Mutating a minibinder against a Microcella DUF1697 protein

Target, a DUF1697 domain-containing protein from Microcella: MPDPCVALLRAVNLGARNKVPQRPLAEALEAELGVPVRHYLQSGNVLVASGDPAAVGARVAASIRAQTGLEIPVIVRTLAELESLAASNPWPDVDPVRVHLAVWDERPDAAALAAVRATDWTGDEHVIDESSAWMRFADASRTAKLGAAVLERRLSVVATARNARTIAELVERLRALAT

Starting 65-residue minibinder: SDDDLEDKMIDIWFDIFVEYLKEHFPEVEDESIIQHMFDDFLIDNKVDLLKDDPEEIVKKFFEQQ

Predicted complex (target, then binder):
């Protein structure tokens, strides 16, 4: 059976903008896919008990379009991928709300990646590779200089981010959903 | 149902949260950051969407900032 996976929605539920009701989405997907589907938080985390990531991503995007008319980017990670990412957190002893993981599917240009690595982020730190970045904010996240939106522009990718507390919770919820 | 009411209440909580956020931290304009702060606020304050008073809890949170 395919692994459990989470579909991470980009930039949803921003007040009146990009409104995607999470419970109706999860219910519709569960009925359509025939496997357990759950939701977590308003930032848009759709947990699917079993599915091929590309197929899940397409189904989630199509369901959002059907329900809301919106074109919402969807990034899917398997439980195994998310476990590996969580284990790679460079700052496991820092307050997890100050440590964010950004993910994207596109491969950035090497020059763009190098430019991000060379930039002074005024105390914000990162560990970045071809498909993800862990970020530690020097201060509160509300004053962060680094972040998913900045990475989107600098790398020319579609990205979304969750803090380390949310990542850990998604791993636990996917494990529970698998059983 | 309680599920339907919670869905309705989440929007009320968010609107009140943003109102106080803009008053206390008007420099915060990035909508994704605001959404993440709201999710963190709900978790950190163990918000009960149906039983807690949004004005009371949100106001108190921002006064402690």
């Amino acid at each position: 059976m395919p692994d459990p996976c989470v579909a991470l929605l980009r930039a949803v539920n921003l007040g009146a903008r990009n409104k995607v009701p999470q419970r109706p989405l999860a219910e519709a997907l569960e009925a359509e896919l025939g496997v357990p589907v759950r939701h977590y938080l308003q930032s848009g985390n759709v947990l699917v008990a079993s599915g091929d990531p590309a197929a899940v991503g397409a189904r989630v995007a199509a369901s959002i379009r059907a329900q809301t008319g919106l074109e919402i980017p969807v990034i899917v990670r398997t439980l195994a991928e998310l476990e590996s990412l969580a284990a790679s957190n460079p700052w496991p002893d820092v307050d997890p709300v100050r440590v964010h993981l950004a993910v994207w599917d596109e491969r950035p240009d090497a020059a763009a990646l190098a430019a991000v690595r060379a930039t002074d982020w005024t105390g914000d730190e990162h560990v970045i590779d071809e498909s993800s970045a862990w970020m530690r904010f020097a201060d509160a996240s509300r004053t962060a200089k680094l972040g998913a939106a900045v990475l989107e522009r600098r790398l020319s990718v579609v990205a979304t981010a969750r803090n380390a507390r949310t990542i850990a919770e998604l791993v636990e919820r996917l494990r529970a959903l698998a059983t | 149902s309680d599920d339907d009411l919670e869905d309705k209440m989440i929007d009320i909580w968010f609107d009140i949260f943003v109102e106080y956020l803009k008053e206390h931290f008007p420099e915060v304009e990035d909508e994704s950051i605001i959404q993440h702060m709201f999710d963190d606020f709900l978790i950190d304050n163990k918000v009960d969407l149906l039983k807690d008073d949004p004005e009371e809890i949100v106001k108190k949170f921002f006064e402690q900032q």

The site is mostly loops, with some strand and helix, and is rich in basic residues. The binder's first helix places Asp3, Glu6 and Asp7 against target Arg23, Asp11 against target Lys19, and Phe14 on target Leu14 and Gly15. In the following loop, binder Phe25 and Val28 rest on target Arg142. The second helix runs past target Leu14, Leu41, Gln42 and Ser43, and its Asp40 and Asp44 pair with target Arg165.

All structures and binding effects described here come from prediction, and none from measurement. Each trial mutates the template, the best design so far, and is compared with it.

Trial 1, F25R, is predicted to bind worse. Phe25 in the binder's loop lies against target Arg142, whereas the arginine moves to target Ser141 and hydrogen bonds to its backbone. Binder Val28 and Met37 also lose Arg142. The new bond apparently cannot repay the lost packing, and a positive charge is probably unwelcome so near a target arginine.

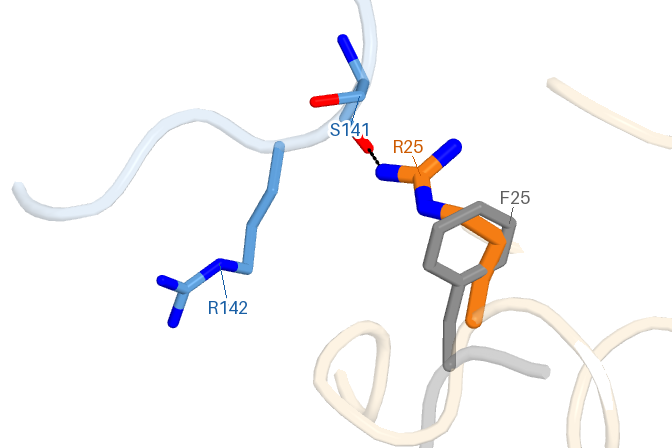
F25R beside target Ser141 and Arg142, with the old side chain gray, the new one orange and target residues blue. Here and below, any dashes link polar atoms that lie close in one sampled model; a bond that most other predictions lack is treated as absent in the text.

Trial 2, I10V+M37Q+D44K, gives a large predicted loss. Val10 keeps the first helix's contact with target Gln42. In the second helix, Gln37 leaves target Arg142 to hydrogen bond with target Val97 and Ser141, while Lys44 replaces a salt bridge to target Arg165 with a like charge. First-helix contacts also rearrange. The charge reversal is the obvious suspect, but it is not tested alone.

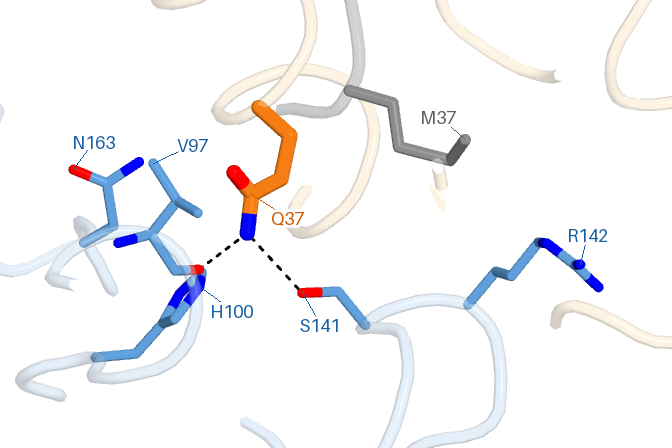
M37Q with target Val97, His100, Ser141, Arg142 and Asn163.

In trial 3, Q35K, predicted affinity decreases sharply. Gln35, on the second helix, fits against target Leu14, Gln42 and Ser43. With lysine there, the binder can no longer be placed reliably, so new contacts cannot be read. A likely reason is that this snug spot on a basic surface accommodates a positive charge poorly.

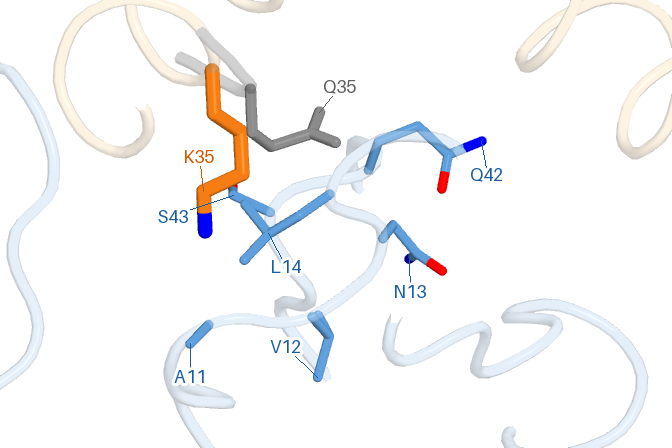
Q35K near target Leu14, Gln42 and Ser43.

Trial 4, E6A+S32Y+D39G, is predicted to be severely damaging. Again no dependable binding mode emerges. Ala6 cannot make the glutamate's salt bridge to target Arg23, and Tyr32 adds bulk where serine only grazes target Ala11 and Leu14. Gly39 removes a side chain that hydrogen bonds to target Gln42 and Ser43, and may loosen the second helix. Any of these could contribute.

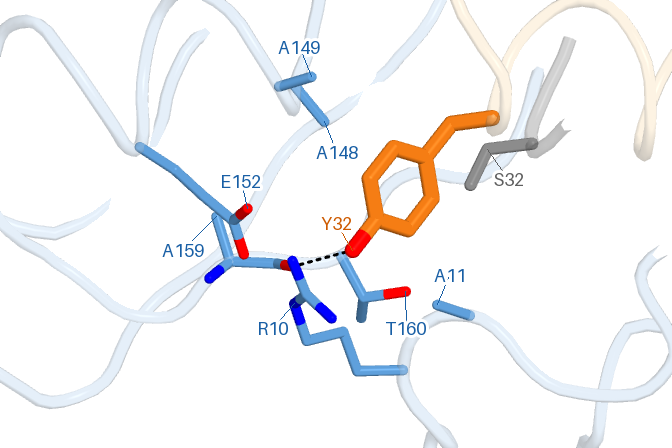
S32Y among target Arg10, Ala11, Ala148, Ala159 and Thr160.

Trial 5, F14Y+E31S+Q35E, brings a predicted loss. Tyr14 does not hold the phenylalanine's contact with target Leu14 and Gly15. Ser31 gives up a salt bridge to target Arg17 and most of its contact with Leu14, and Glu35 shifts from Leu14, Gln42 and Ser43 to target Ala11. Binder Phe38 and Asp39 pick up packing against Gln42. All three mutations withdraw from Leu14, which suggests that covering it matters, though their effects cannot be separated.

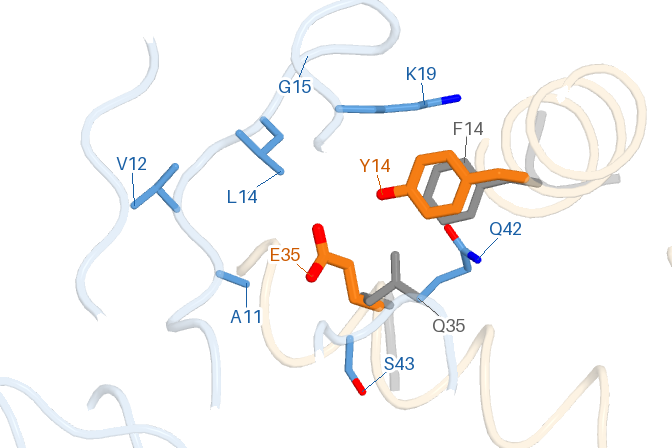
Q35E and F14Y around target Ala11, Leu14, Gly15, Gln42 and Ser43.

Trial 6, V28E, is predicted to bind far worse. Val28 in the loop packs against target Arg142, while the glutamate only brushes target Ser141, Arg142 and Thr143 and forms no salt bridge. An acid beside an arginine looks attractive on paper, but this position seems to need nonpolar packing, perhaps also to support the loop's shape.

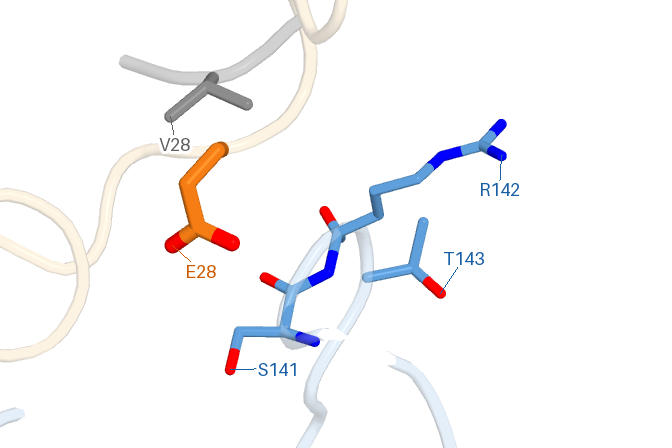
V28E next to target Ser141, Arg142 and Thr143.

Trial 7, E31D, is predicted to be tolerated, with little change. At the start of the second helix, the shorter acid keeps both the packing on target Leu14 and the salt bridge to target Arg17. The long, flexible arginine can presumably meet either carboxylate. The template is still the starting design.

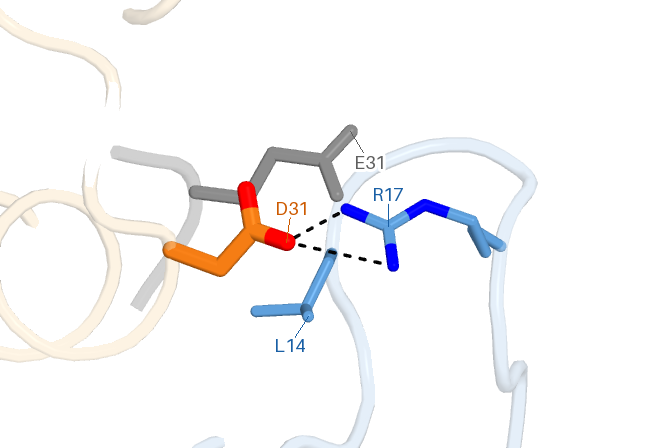
E31D with target Leu14 and Arg17.

With trial 8, D39H, predicted affinity increases. Asp39, in the second helix, touches target Leu41 and hydrogen bonds to target Gln42 and Ser43. Histidine gives up the bonds to Ser43, keeps the one to the Gln42 backbone and lies against all three residues. Elsewhere, binder Ile33 gains target Phe137 and binder His36 gains target Asn163, while binder Gln35 loses Gln42. The ring may cover this uncharged patch better while avoiding the cost of partly burying an acid. D39H enters the template.

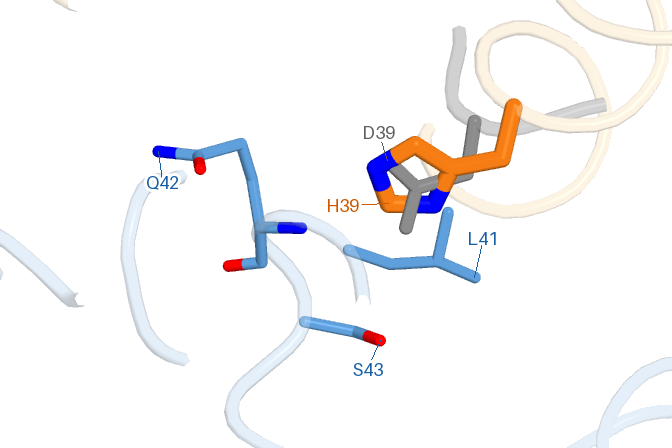
D39H against target Leu41, Gln42 and Ser43.

Trial 9, I10V+D15P+S32M, produces a large predicted loss. Val10 still meets target Gln42, and Met32 reaches target Ala11. Pro15 replaces an aspartate that hardly contacts the target, but proline lacks the backbone NH that a helix needs and may distort the first helix. Binder Asp7 trades its salt bridge with target Arg23 for a hydrogen bond to Gln42, and binder His36 loses target Asn163. Proline is a plausible cause, though not an isolated one.

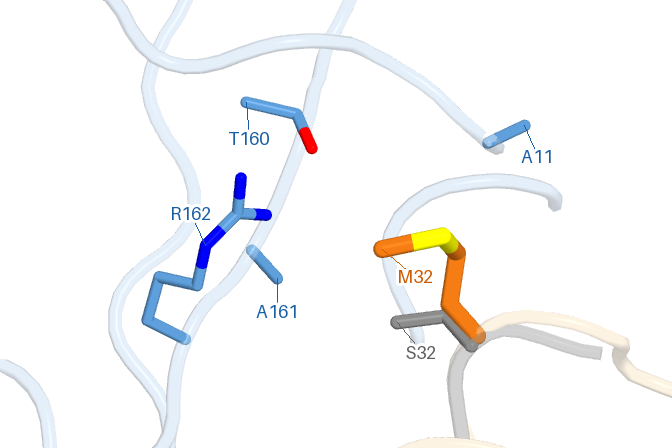
S32M near target Ala11, Thr160, Ala161 and Arg162.

Trial 10, S32D, is predicted to be advantageous. Ser32, early in the second helix, scarcely reaches target Ala161. Aspartate packs against target Thr160 and Ala161, hydrogen bonds to Thr160 and the Ala161 backbone, and forms a salt bridge with target Arg162. Binder His36 gives up its own bond to Ala161, while binder Asp30 gains bonds to the backbone of target Ala148 and Ala149. A short acid seems well matched to these donors and the adjacent charge. The template now carries S32D+D39H.

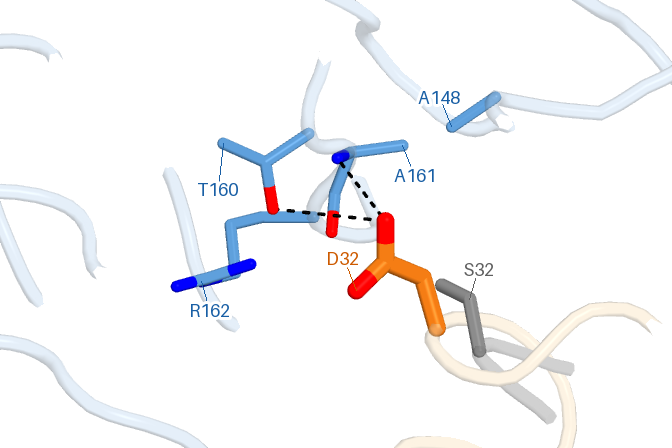
S32D with target Ala148, Thr160, Ala161 and Arg162.

Trial 11, H36N, leaves predicted affinity about level. From the second helix, asparagine packs against target His100, Arg162 and Asn163 and hydrogen bonds to the Asn163 backbone, just as histidine does. A small amide appears able to stand in for the ring. The template keeps His36.

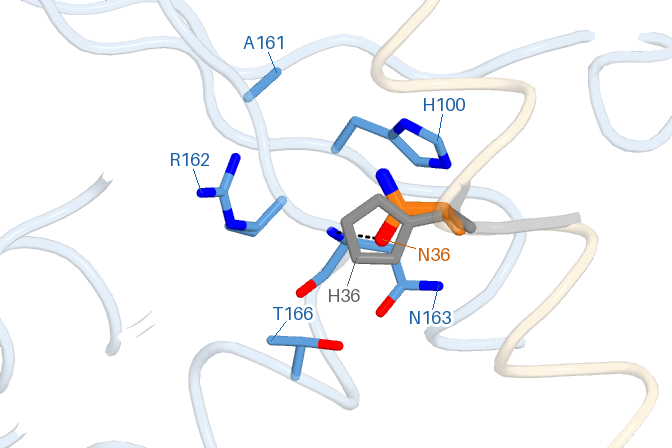
H36N beside target His100, Arg162 and Asn163.

Trial 12, E27Q, is predicted to be neutral. Glu27 in the loop has only a glancing contact with target Arg142. Glutamine hydrogen bonds to that residue's backbone, and binder Met37 gains contact with target Ser141. The added contacts bring no clear benefit, perhaps because an exposed hydrogen bond competes with water, and the mutation is not retained.

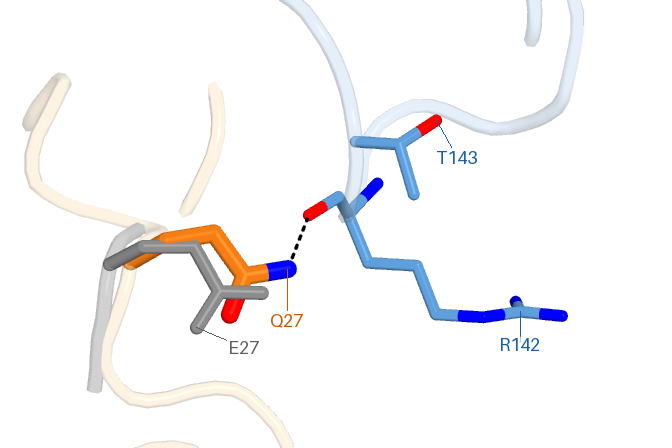
E27Q near target Arg142 and Thr143.

Trial 13, H39E, is predicted to bind worse. Glutamate keeps target Leu41 and hydrogen bonds to target Ser43, but loses the histidine's packing and backbone bond at target Gln42. Binder His36 regains target Ala161, while binder Asp30 loses its bonds to target Ala148 and Ala149, and binder Asp32 its bond to target Thr160. Both acids tried here engage Ser43 and both trail histidine, suggesting that the ring seats the second helix better.

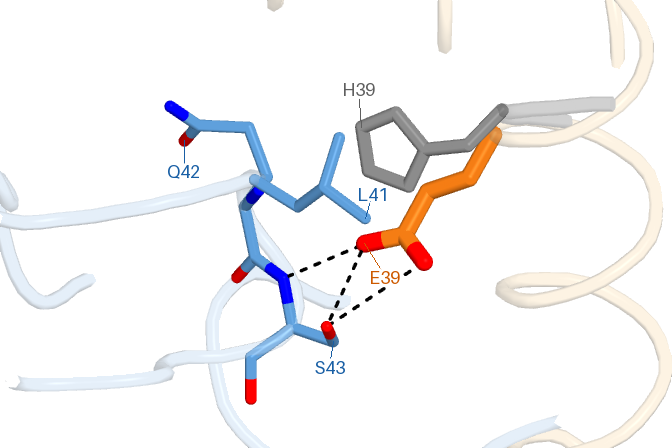
H39E against target Leu41, Gln42 and Ser43.

Trial 14, D3N+Q35M+H36N, yields a predicted gain. Asn3 stays against target Arg23 without the salt bridge. Met35 drops the glutamine's hydrogen bonds to the backbone of target Val12 and Asn13, keeps target Leu14 and Ser43, and adds target Gln42. Asn36 preserves the histidine's contacts, while binder Ile33 loses target Ser141 and binder Met37 loses target Arg142. Since H36N alone changes little, the benefit probably involves the other mutations. Methionine's flexible, nonpolar chain beside Leu14 is an appealing explanation, but it is not isolated. All three join the template.

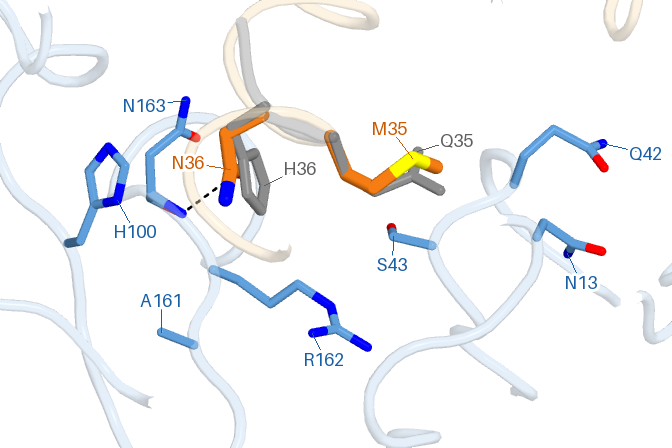
H36N and Q35M with target Asn13, Gln42, Ser43, His100, Arg162 and Asn163.

Trial 15, I33T, is predicted to be strongly damaging. Ile33, on the second helix, packs against the ring of target Phe137. The smaller, more polar threonine loses that contact and only skims target His100 and Ser141. So large an effect from a modest substitution suggests that this is a hydrophobic anchor.

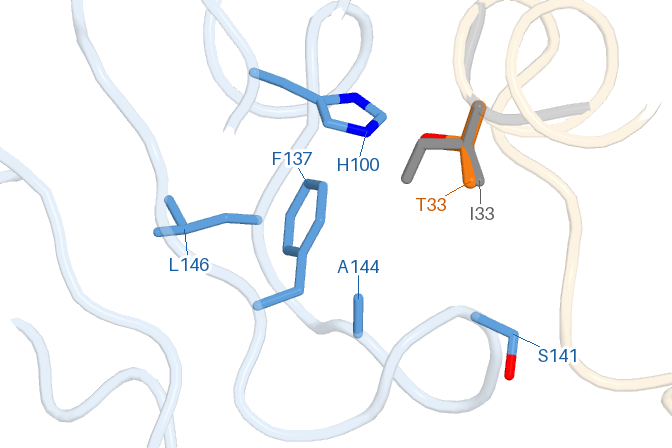
I33T near target His100, Phe137, Ser141 and Leu146.

Trial 16, F25W, shows no clear predicted gain or loss. Tryptophan lies against target Arg142 as phenylalanine does, and the larger ring finds no new partner. Together with F25R, this suggests that the loop position suits an aromatic face, with some freedom in size. Phe25 stays.

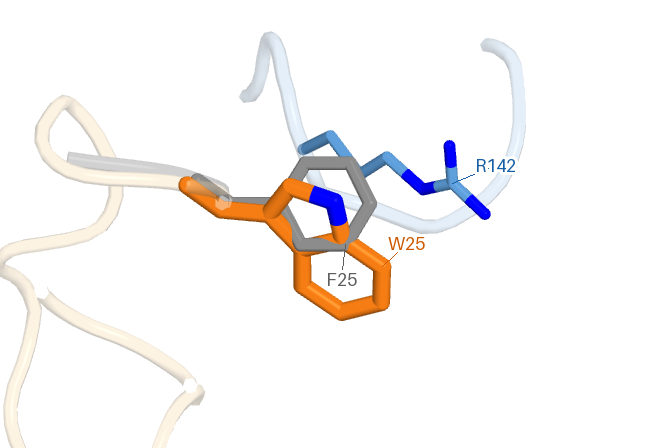
F25W against target Arg142.

The best design is the template from trial 14, carrying D3N+S32D+Q35M+H36N+D39H. It has a confidently modelled interface and is predicted to bind far better than the starting design.

Final sequence: SDNDLEDKMIDIWFDIFVEYLKEHFPEVEDEDIIMNMFHDFLIDNKVDLLKDDPEEIVKKFFEQQ

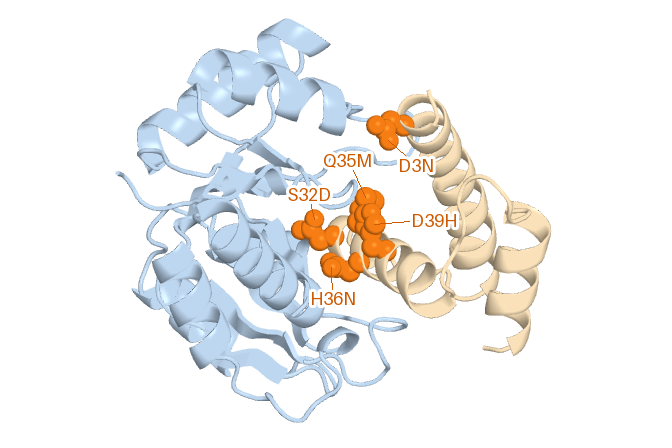
The final complex, with the target pale blue, the binder pale orange and side chains that differ from the start as orange spheres.

For this target, the predictions favor a binder whose second helix carries much of the interface. They favor a short acid at binder position 32 for target Thr160, Ala161 and Arg162, a hydrophobic side chain at 33 for target Phe137, and histidine over either acid at 39 for target Leu41 and Gln42. Methionine at 35 suits target Leu14, Gln42 and Ser43, though its support comes from a combined trial. Histidine or asparagine serves at 36, and either acid at 31. In the loop, an aromatic at 25 and valine at 28 cover target Arg142.

Around this core, the best design keeps Phe14 on target Leu14 and Gly15, and pairs Asp7 with target Arg23, Asp11 with target Lys19, and Asp40 and Asp44 with target Arg165. The predictions disfavor positive charge at binder positions 25 and 35, an acid at 28, and a small polar residue at 33. Lysine at 44, proline at 15, glycine at 39 and bulky residues at 32 also warrant caution, although each appears only alongside other mutations. Despite the basic surface, added negative charge is favored only where it reaches a partner without sacrificing packing.